Designing a minibinder against a Brevibacillus maturase

The site on this Brevibacillus maturase poses a familiar chemical problem. Its largely helical surface mixes nonpolar side chains with charged ones, and a binder must cover the former without stripping water from the latter and leaving them unpartnered. All structures and binding outcomes here are computed predictions, not measurements.

Target, possibly one domain of the protein: MERDGQAAKGEQELLRLYILFGLLFRAVMADWERMRQVPLKLSYHWLFEELSRWAERQHHRLRRHLRQRGCVLLSARREQGVYVVQYRLRGYVREAVYFIEVLRAECQELVRLWIMQQHVLRQDPGAMGPERHARQIGREEEGEKAT

Starting binder: MSEEEERILERIKRMSEEERERLIERLVRQLREQEEVVARFRERPEEREYAEFLDAAVVRGRRILRRLLRESPGERPRRIIRRYLRRFRRRRRR

Predicted complex (target, then binder):
Amino acid sequence: MERDGQAAKGEQELLRLYILFGLLFRAVMADWERMRQVPLKLSYHWLFEELSRWAERQHHRLRRHLRQRGCVLLSARREQGVYVVQYRLRGYVREAVYFIEVLRAECQELVRLWIMQQHVLRQDPGAMGPERHARQIGREEEGEKAT
Amino acid sequence: MSEEEERILERIKRMSEEERERLIERLVRQLREQEEVVARFRERPEEREYAEFLDAAVVRGRRILRRLLRESPGERPRRIIRRYLRRFRRRRRR
């Protein structure tokens, strides 16, 4: 029944993604720290490093995109089971409320999408690894890769 | 297909019937709005990647609704979900 402006719906979804990538980055960093305290047979350092960098890059990209559309996050705080966010959209202060469990589930989907992006880049399954995603993401190719 | 989806479903099942009905109405409305945003973002190159992130959330929401439809016999929520899902007879894109 409540009606929102059409432009506001786009900014609201971008804001949600901005929040999601921020939360994903923090979750990955926290999980990475915990993994160092457990004896494991394999190293996952490269996975946490690449995933956290991706999340941080998207977070910064979305922040810039939101500012270009006149949307700025003002505050965020956690209440029992929800995440309450205040933001300004083209001069007006607004509020959004998210269930934390839903945000966590969506963060998990972002990880799945990230993995799928890495897998699709190569025609040869045996060539998987950091080099594959670097070729997809940055076009390291013709010397664009940071050496 | 995940533990997170099962936890969401279990929480929804614990709600009263009235709370669950209101949530389903809000979820359907939210999914419709998100679908419109996805379509608009796909038209702009710089927002196209965001559209895919959002589309994944829409697909997840539909999956949850399909699960609820199988498990919740309430007449009113069933009608709301079925009306919404009927629109997805696998769309043709241009």

Substitutions are always in the binder. Each mutant is made from, and compared with, the best design so far, called the reference.

1. Q: What happens with R11N, E46G and F53K together? A: The modelled interface deteriorates sharply, and the binder cannot be placed reliably. In the reference, R11 forms a salt bridge with target E101, the backbone of loop residue E46 hydrogen-bonds to target R61, and F53 nestles among target L17, F21, W54, L110 and L113. Burying a lysine there is probably costly, but the three effects cannot be separated.

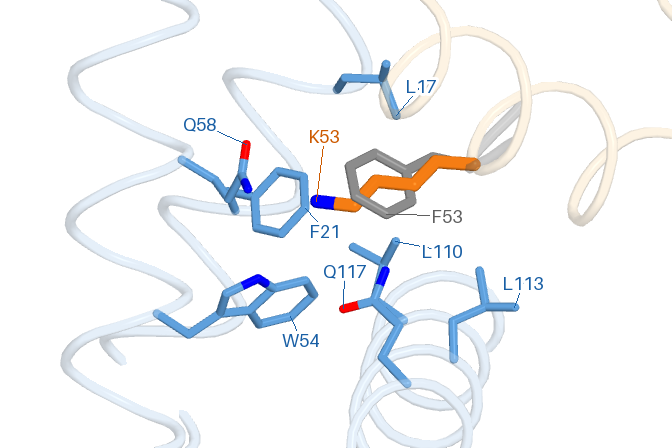
F53K on the reference pose near target L17, F21, W54, L110 and L113, with the old side chain gray, the new one orange and target residues blue. Here and below, any dashes link polar atoms that lie close in one sampled model; a bond that most other predictions lack is treated as absent in the text.

2. Q: What does R7Y do in the first helix? A: It is computed to be unfavorable. R7 only grazes target E101, and the tyrosine finds no lasting partner. Losing a positive charge near that glutamate may matter, though so faint a contact explains little.

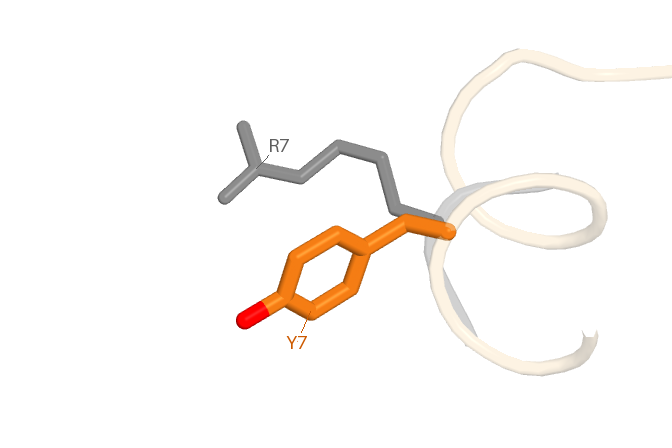
R7Y, with the old binder laid onto the new pose and no target residue close enough to draw.

3. Q: How does L54Y fare in the third helix? A: It is computed to be strongly unfavorable, leaving no dependable binding geometry. L54 rests against target E13 and L17, in a space that may be too tight for a phenol ring.

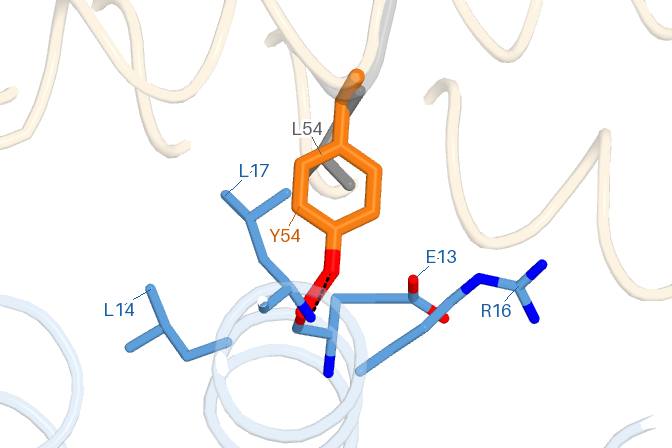
L54Y beside target E13, L14, R16 and L17.

4. Q: What about R7K, F53E and L54I? A: Again the modelled interface deteriorates severely, and the binder's position becomes uncertain. K7 keeps the charge near target E101, while I54 changes the branching beside target L17. The likeliest culprit, though not isolated, is E53, which puts a carboxylate where the ring met nonpolar side chains.

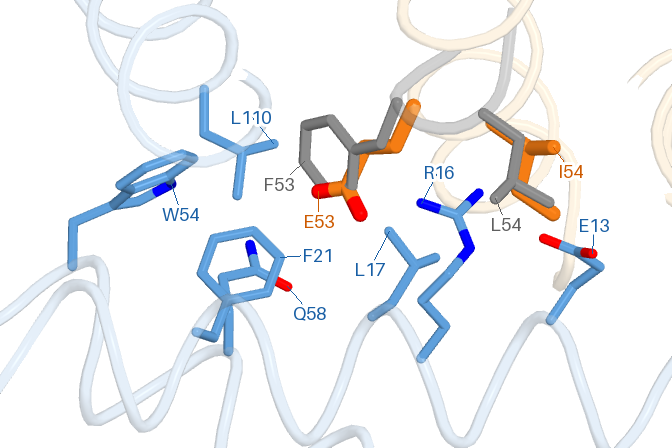
F53E and L54I on the reference pose, near target E13, L17, F21, W54 and L110.

5. Q: What follows from E4A, F41W and E52F? A: The combination is computed to be unfavorable. In the second helix, F41 lies against target G10 and L14, whereas tryptophan meets E13, L14 and L17. F52 leans more fully on target L113, but A4 nearly lets go of target A105, and binder E47 loses its hydrogen bond to target H65. Extra aromatic surface evidently does not guarantee a better fit.

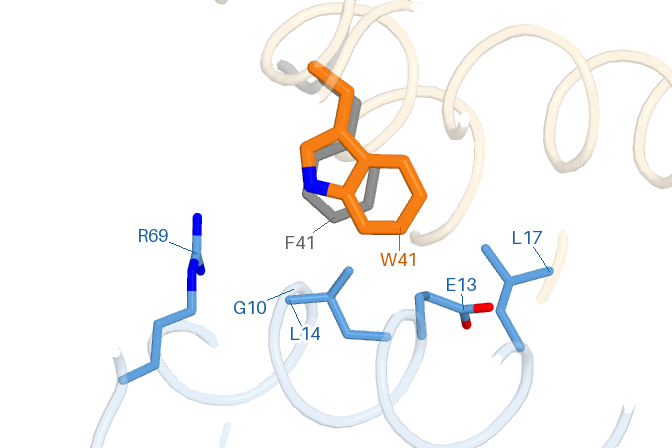
F41W among target G10, E13, L14, L17 and R69.

6. Q: And S2T, E4D and E46I? A: The modelled interface deteriorates. T2 gives up serine's faint contact with target R112, while D4 touches target R104 as well as A105. I46 meets target H65, but the backbone hydrogen bond to target R61 disappears. Removing an acid near these basic residues may hurt, although no single cause is established.

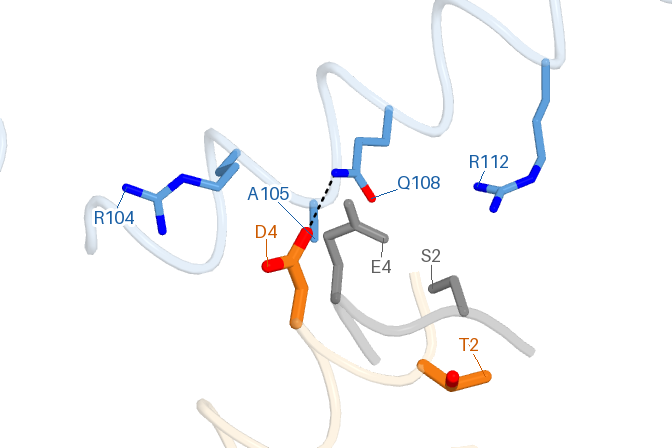
E4D and S2T near target R104, A105, Q108 and R112.

7. Q: What does A57L do in the third helix? A: The modelled interface improves, and this mutant becomes the reference. Alanine scarcely reaches target R16 and E106, whereas leucine settles against E106, E109 and L110. It probably fills spare room, outweighing the contact lost between binder Y50 and target L17.

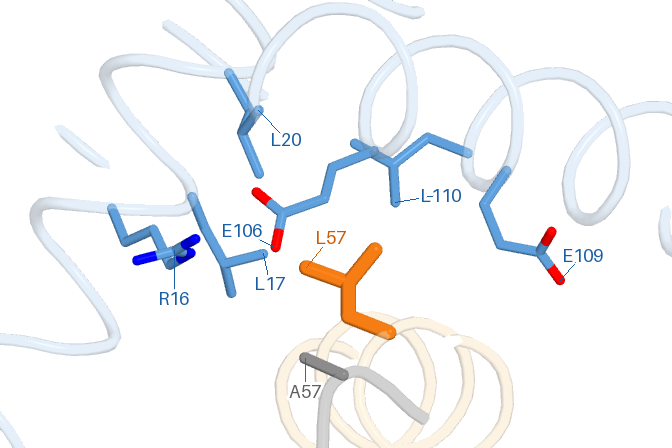
A57L amid target R16, L17, L20, E106, E109 and L110.

8. Q: What comes of E33Q in the second helix? A: It is computed to be favorable and is carried forward with L57. Glutamine keeps glutamate's contact with target K9 and adds hydrogen bonds to target Q12 and E13. An amide can donate hydrogen bonds, and it removes a likely repulsion from E13. Binder Q30 also gains hydrogen bonds to target R16 and E106, although L57 slips off target L110.

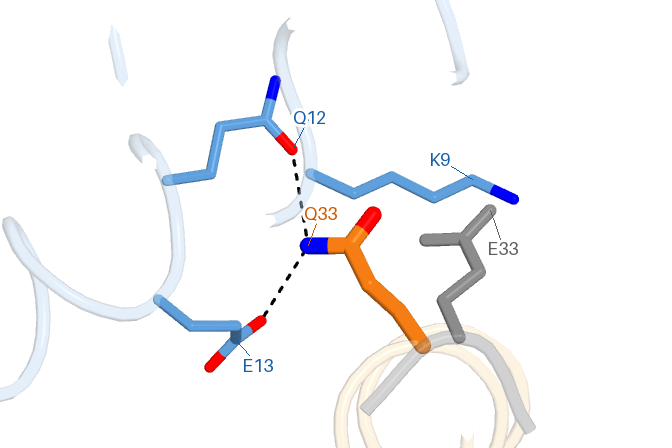
E33Q beside target K9, Q12 and E13.

9. Q: How do Q33E, F53R and L57A fare? A: They are computed to be highly unfavorable, with no trustworthy placement. Two are reversions, removing the side chains that bonded to target Q12 and E13 and leaned on target E106 and E109. What remains is the starting binder plus F53R. Since the starting binder does settle on the target, this points to arginine being unsuited to the nonpolar pocket.

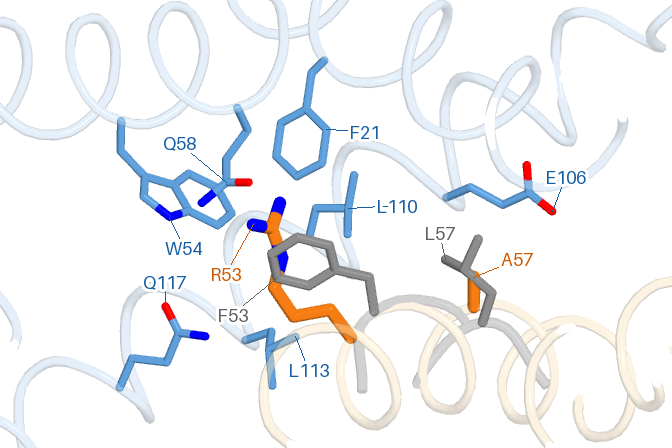
F53R and L57A on the reference pose, near target F21, W54, E106, L110 and L113.

10. Q: What if Q30R accompanies Q33E and F53R? A: The modelled interface deteriorates drastically, and no convincing complex emerges. L57 stays this time, yet does not rescue the design. Besides the charge in the pocket and the loss of the Q33 amide, arginine replaces a glutamine bonded to target R16 and E106, and could repel R16.

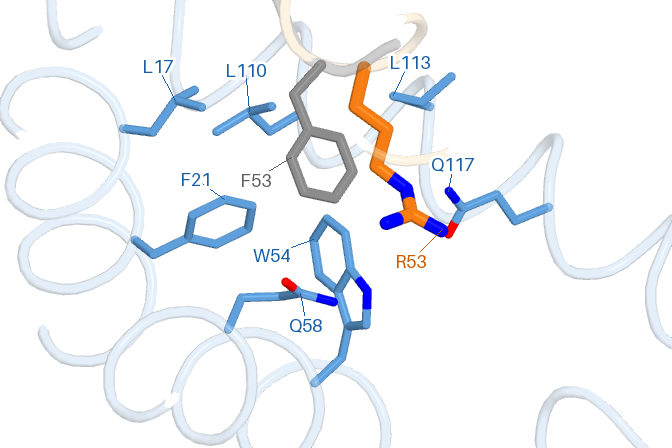
F53R on the reference pose, surrounded by target L17, F21, W54, L110 and L113.

11. Q: What is the effect of E4P, R11S and L23F? A: The modelled interface improves, and all three enter the reference. In the second helix, L23 has no persistent target contact, but F23 reaches target F99 and V102. P4 keeps glutamate's contacts with target A105 and Q108, and S11, like R11 in the outgoing reference, only brushes target E101. Binder R7 now meets target R104 and L57 regains target L110, while E46 and R60 lose hydrogen bonds to target R61 and A105, respectively. The new nonpolar contact is a plausible cause, but the credit belongs to the set.

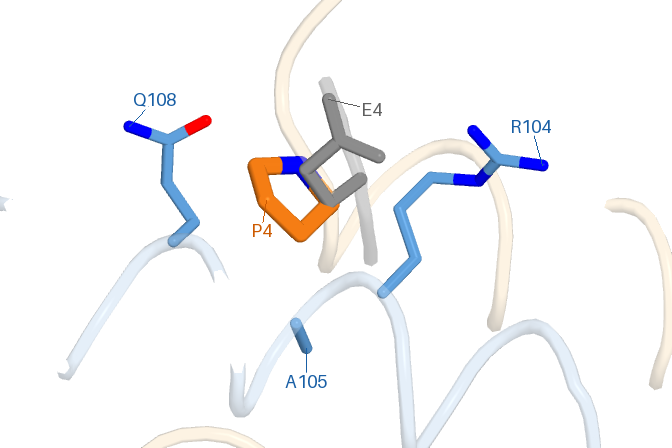
E4P beside target R104, A105 and Q108.

12. Q: What do R7E, Q34V and R40S bring? A: They are computed to be very unfavorable, and the binding mode is left unresolved. R7 by now forms a salt bridge with target E101, which glutamate would repel. Valine cannot reproduce the side-chain hydrogen bond from Q34 to target E13, while R40 only skims target Q6 and K9. The first two losses look more serious, though neither is tested alone.

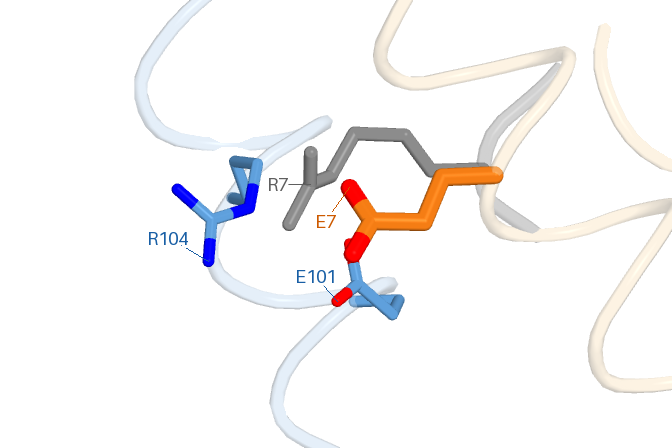
R7E on the reference pose, near target E101 and R104.

13. Q: What happens with Y50F in the third helix? A: The modelled interface deteriorates. Tyrosine lies among target L14, L17, R61, L62 and H65 and hydrogen-bonds to R61. Without the hydroxyl that bond is gone, the binder shifts, and the ring meets target F21, Q58, R61 and L62. New contacts form elsewhere, but binder Q30 and Q33 lose their bonds to target R16 and Q12. The hydroxyl seems to help hold the binder in register.

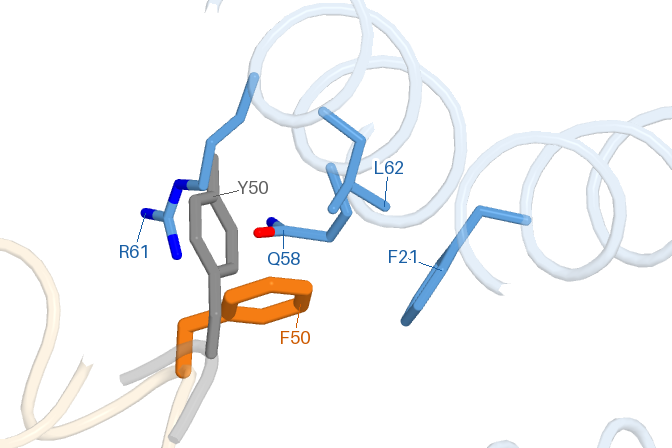
Y50F near target F21, Q58, R61 and L62, with the old binder laid onto the new pose.

14. Q: How does Q34Y compare? A: It is computed to be roughly neutral, so Q34 stays. Tyrosine still touches target E13 but trades the hydrogen bond there for bonds to target R16 and E106. Meanwhile, binder Q30 loosens against target R16, and Q33 loses its hold on target K9 and Q12. Gains and losses appear to cancel.

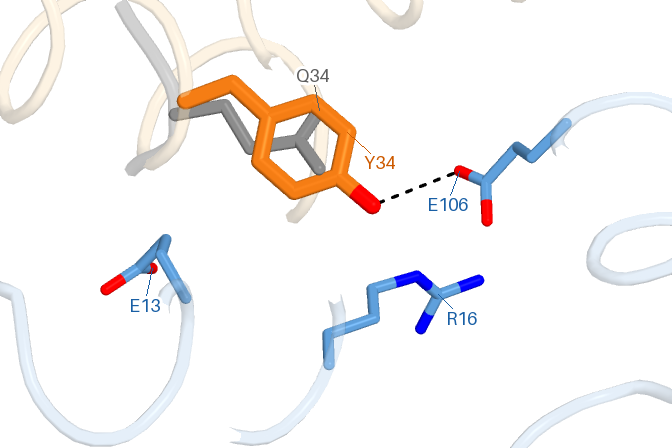
Q34Y with target E13, R16 and E106.

15. Q: What about F53M? A: The modelled interface is about as good as before, and F53 is retained. Methionine misses target W54 but keeps L17, F21, Q58, L110 and L113. Set beside the charged replacements, this suggests that the pocket needs nonpolar bulk more than aromaticity.

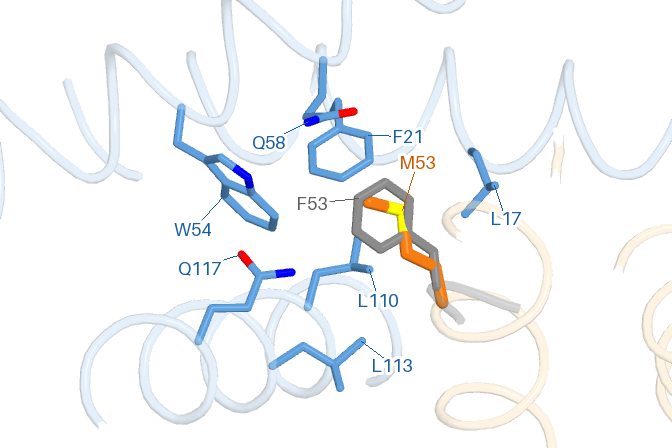
F53M among target L17, F21, W54, Q58, L110 and L113.

16. Q: What results from R7K, I8V and Y50F? A: The modelled interface deteriorates greatly. Lysine keeps neither arginine's salt bridge with target E101 nor its contact with target R104. V8 leaves target E101 and V102, where I8 rests, and only grazes target A105. F50 again lacks the bond to target R61, and the binder shifts. The setback exceeds that of Y50F alone, so the first-helix substitutions probably add to it.

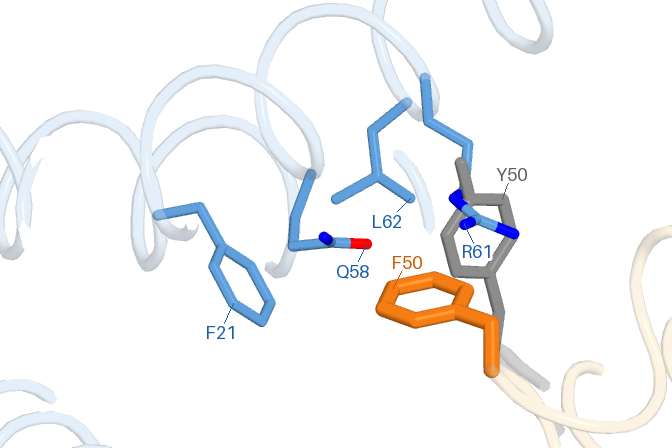
Y50F beside target F21, Q58, R61 and L62, with the old binder superimposed on the new pose.

17. Q: What does F41V do? A: It is computed to be severely unfavorable, and the binder has no well-defined position. F41 covers target G10 and L14. Glycine leaves a hollow on a helix face that a ring can fill, and valine is probably too short to reach it.

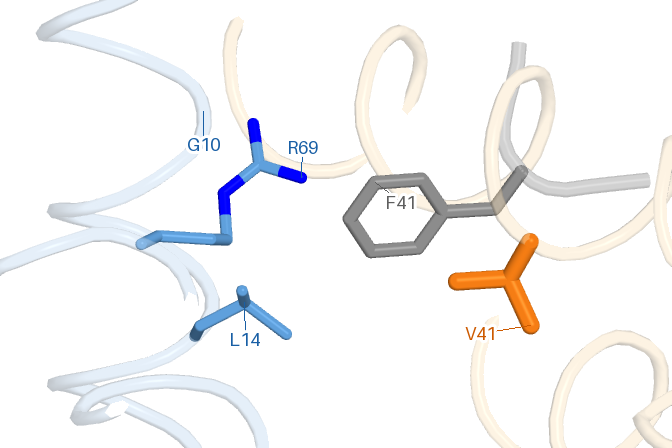
F41V near target G10, L14 and R69.

18. Q: And I8V by itself? A: The modelled interface is essentially unchanged, so I8 remains. Valine keeps isoleucine's contacts with target E101 and V102. Its displacement in mutant 16 therefore seems to depend on the accompanying substitutions.

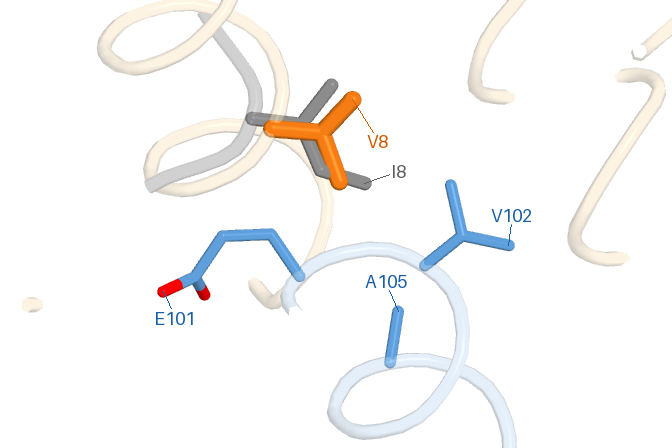
I8V beside target E101, V102 and A105.

The overall best is mutant 11, which carries E4P, R11S, L23F, E33Q and A57L. Its interface is modelled with confidence and is computed to be far more favorable than the starting one.

Final binder: MSEPEERILESIKRMSEEERERFIERLVRQLRQQEEVVARFRERPEEREYAEFLDALVVRGRRILRRLLRESPGERPRRIIRRYLRRFRRRRRR

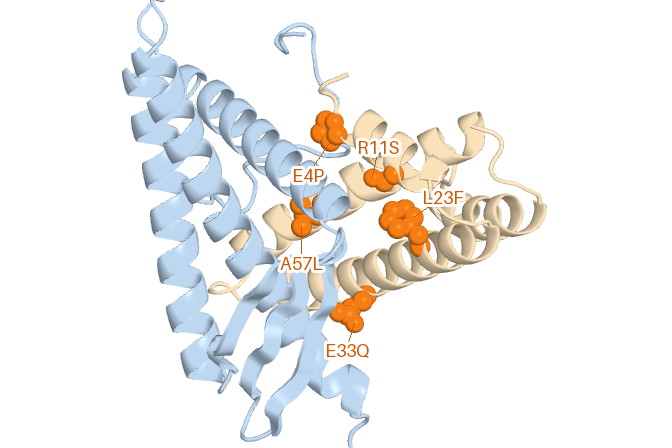
The final complex, with the target pale blue, the binder pale orange and the side chains that differ from the start as orange spheres.

What does this target want from a binder? The predictions favor a nonpolar core of well-matched shapes: phenylalanine or methionine at binder position 53 in the pocket lined by target L17, F21, L110 and L113, leucine at 54 and 57, and phenylalanine at 41 over target G10 and L14. Isoleucine or valine at 8 suits target V102. Phenylalanine at 23 covers target F99, though its benefit is seen only alongside P4 and S11.

Around that core, they favor specific polar partners: tyrosine at 50 for target R61, glutamine at 33 for target Q12 and E13, and arginine at 7 for target E101. Binder Q30 bonds to target R16 and E106, and position 34 accepts glutamine or tyrosine. They disfavor charge at 53, tyrosine at 7 or 54, valine at 41, an acid at 33 and removal of the hydroxyl at 50.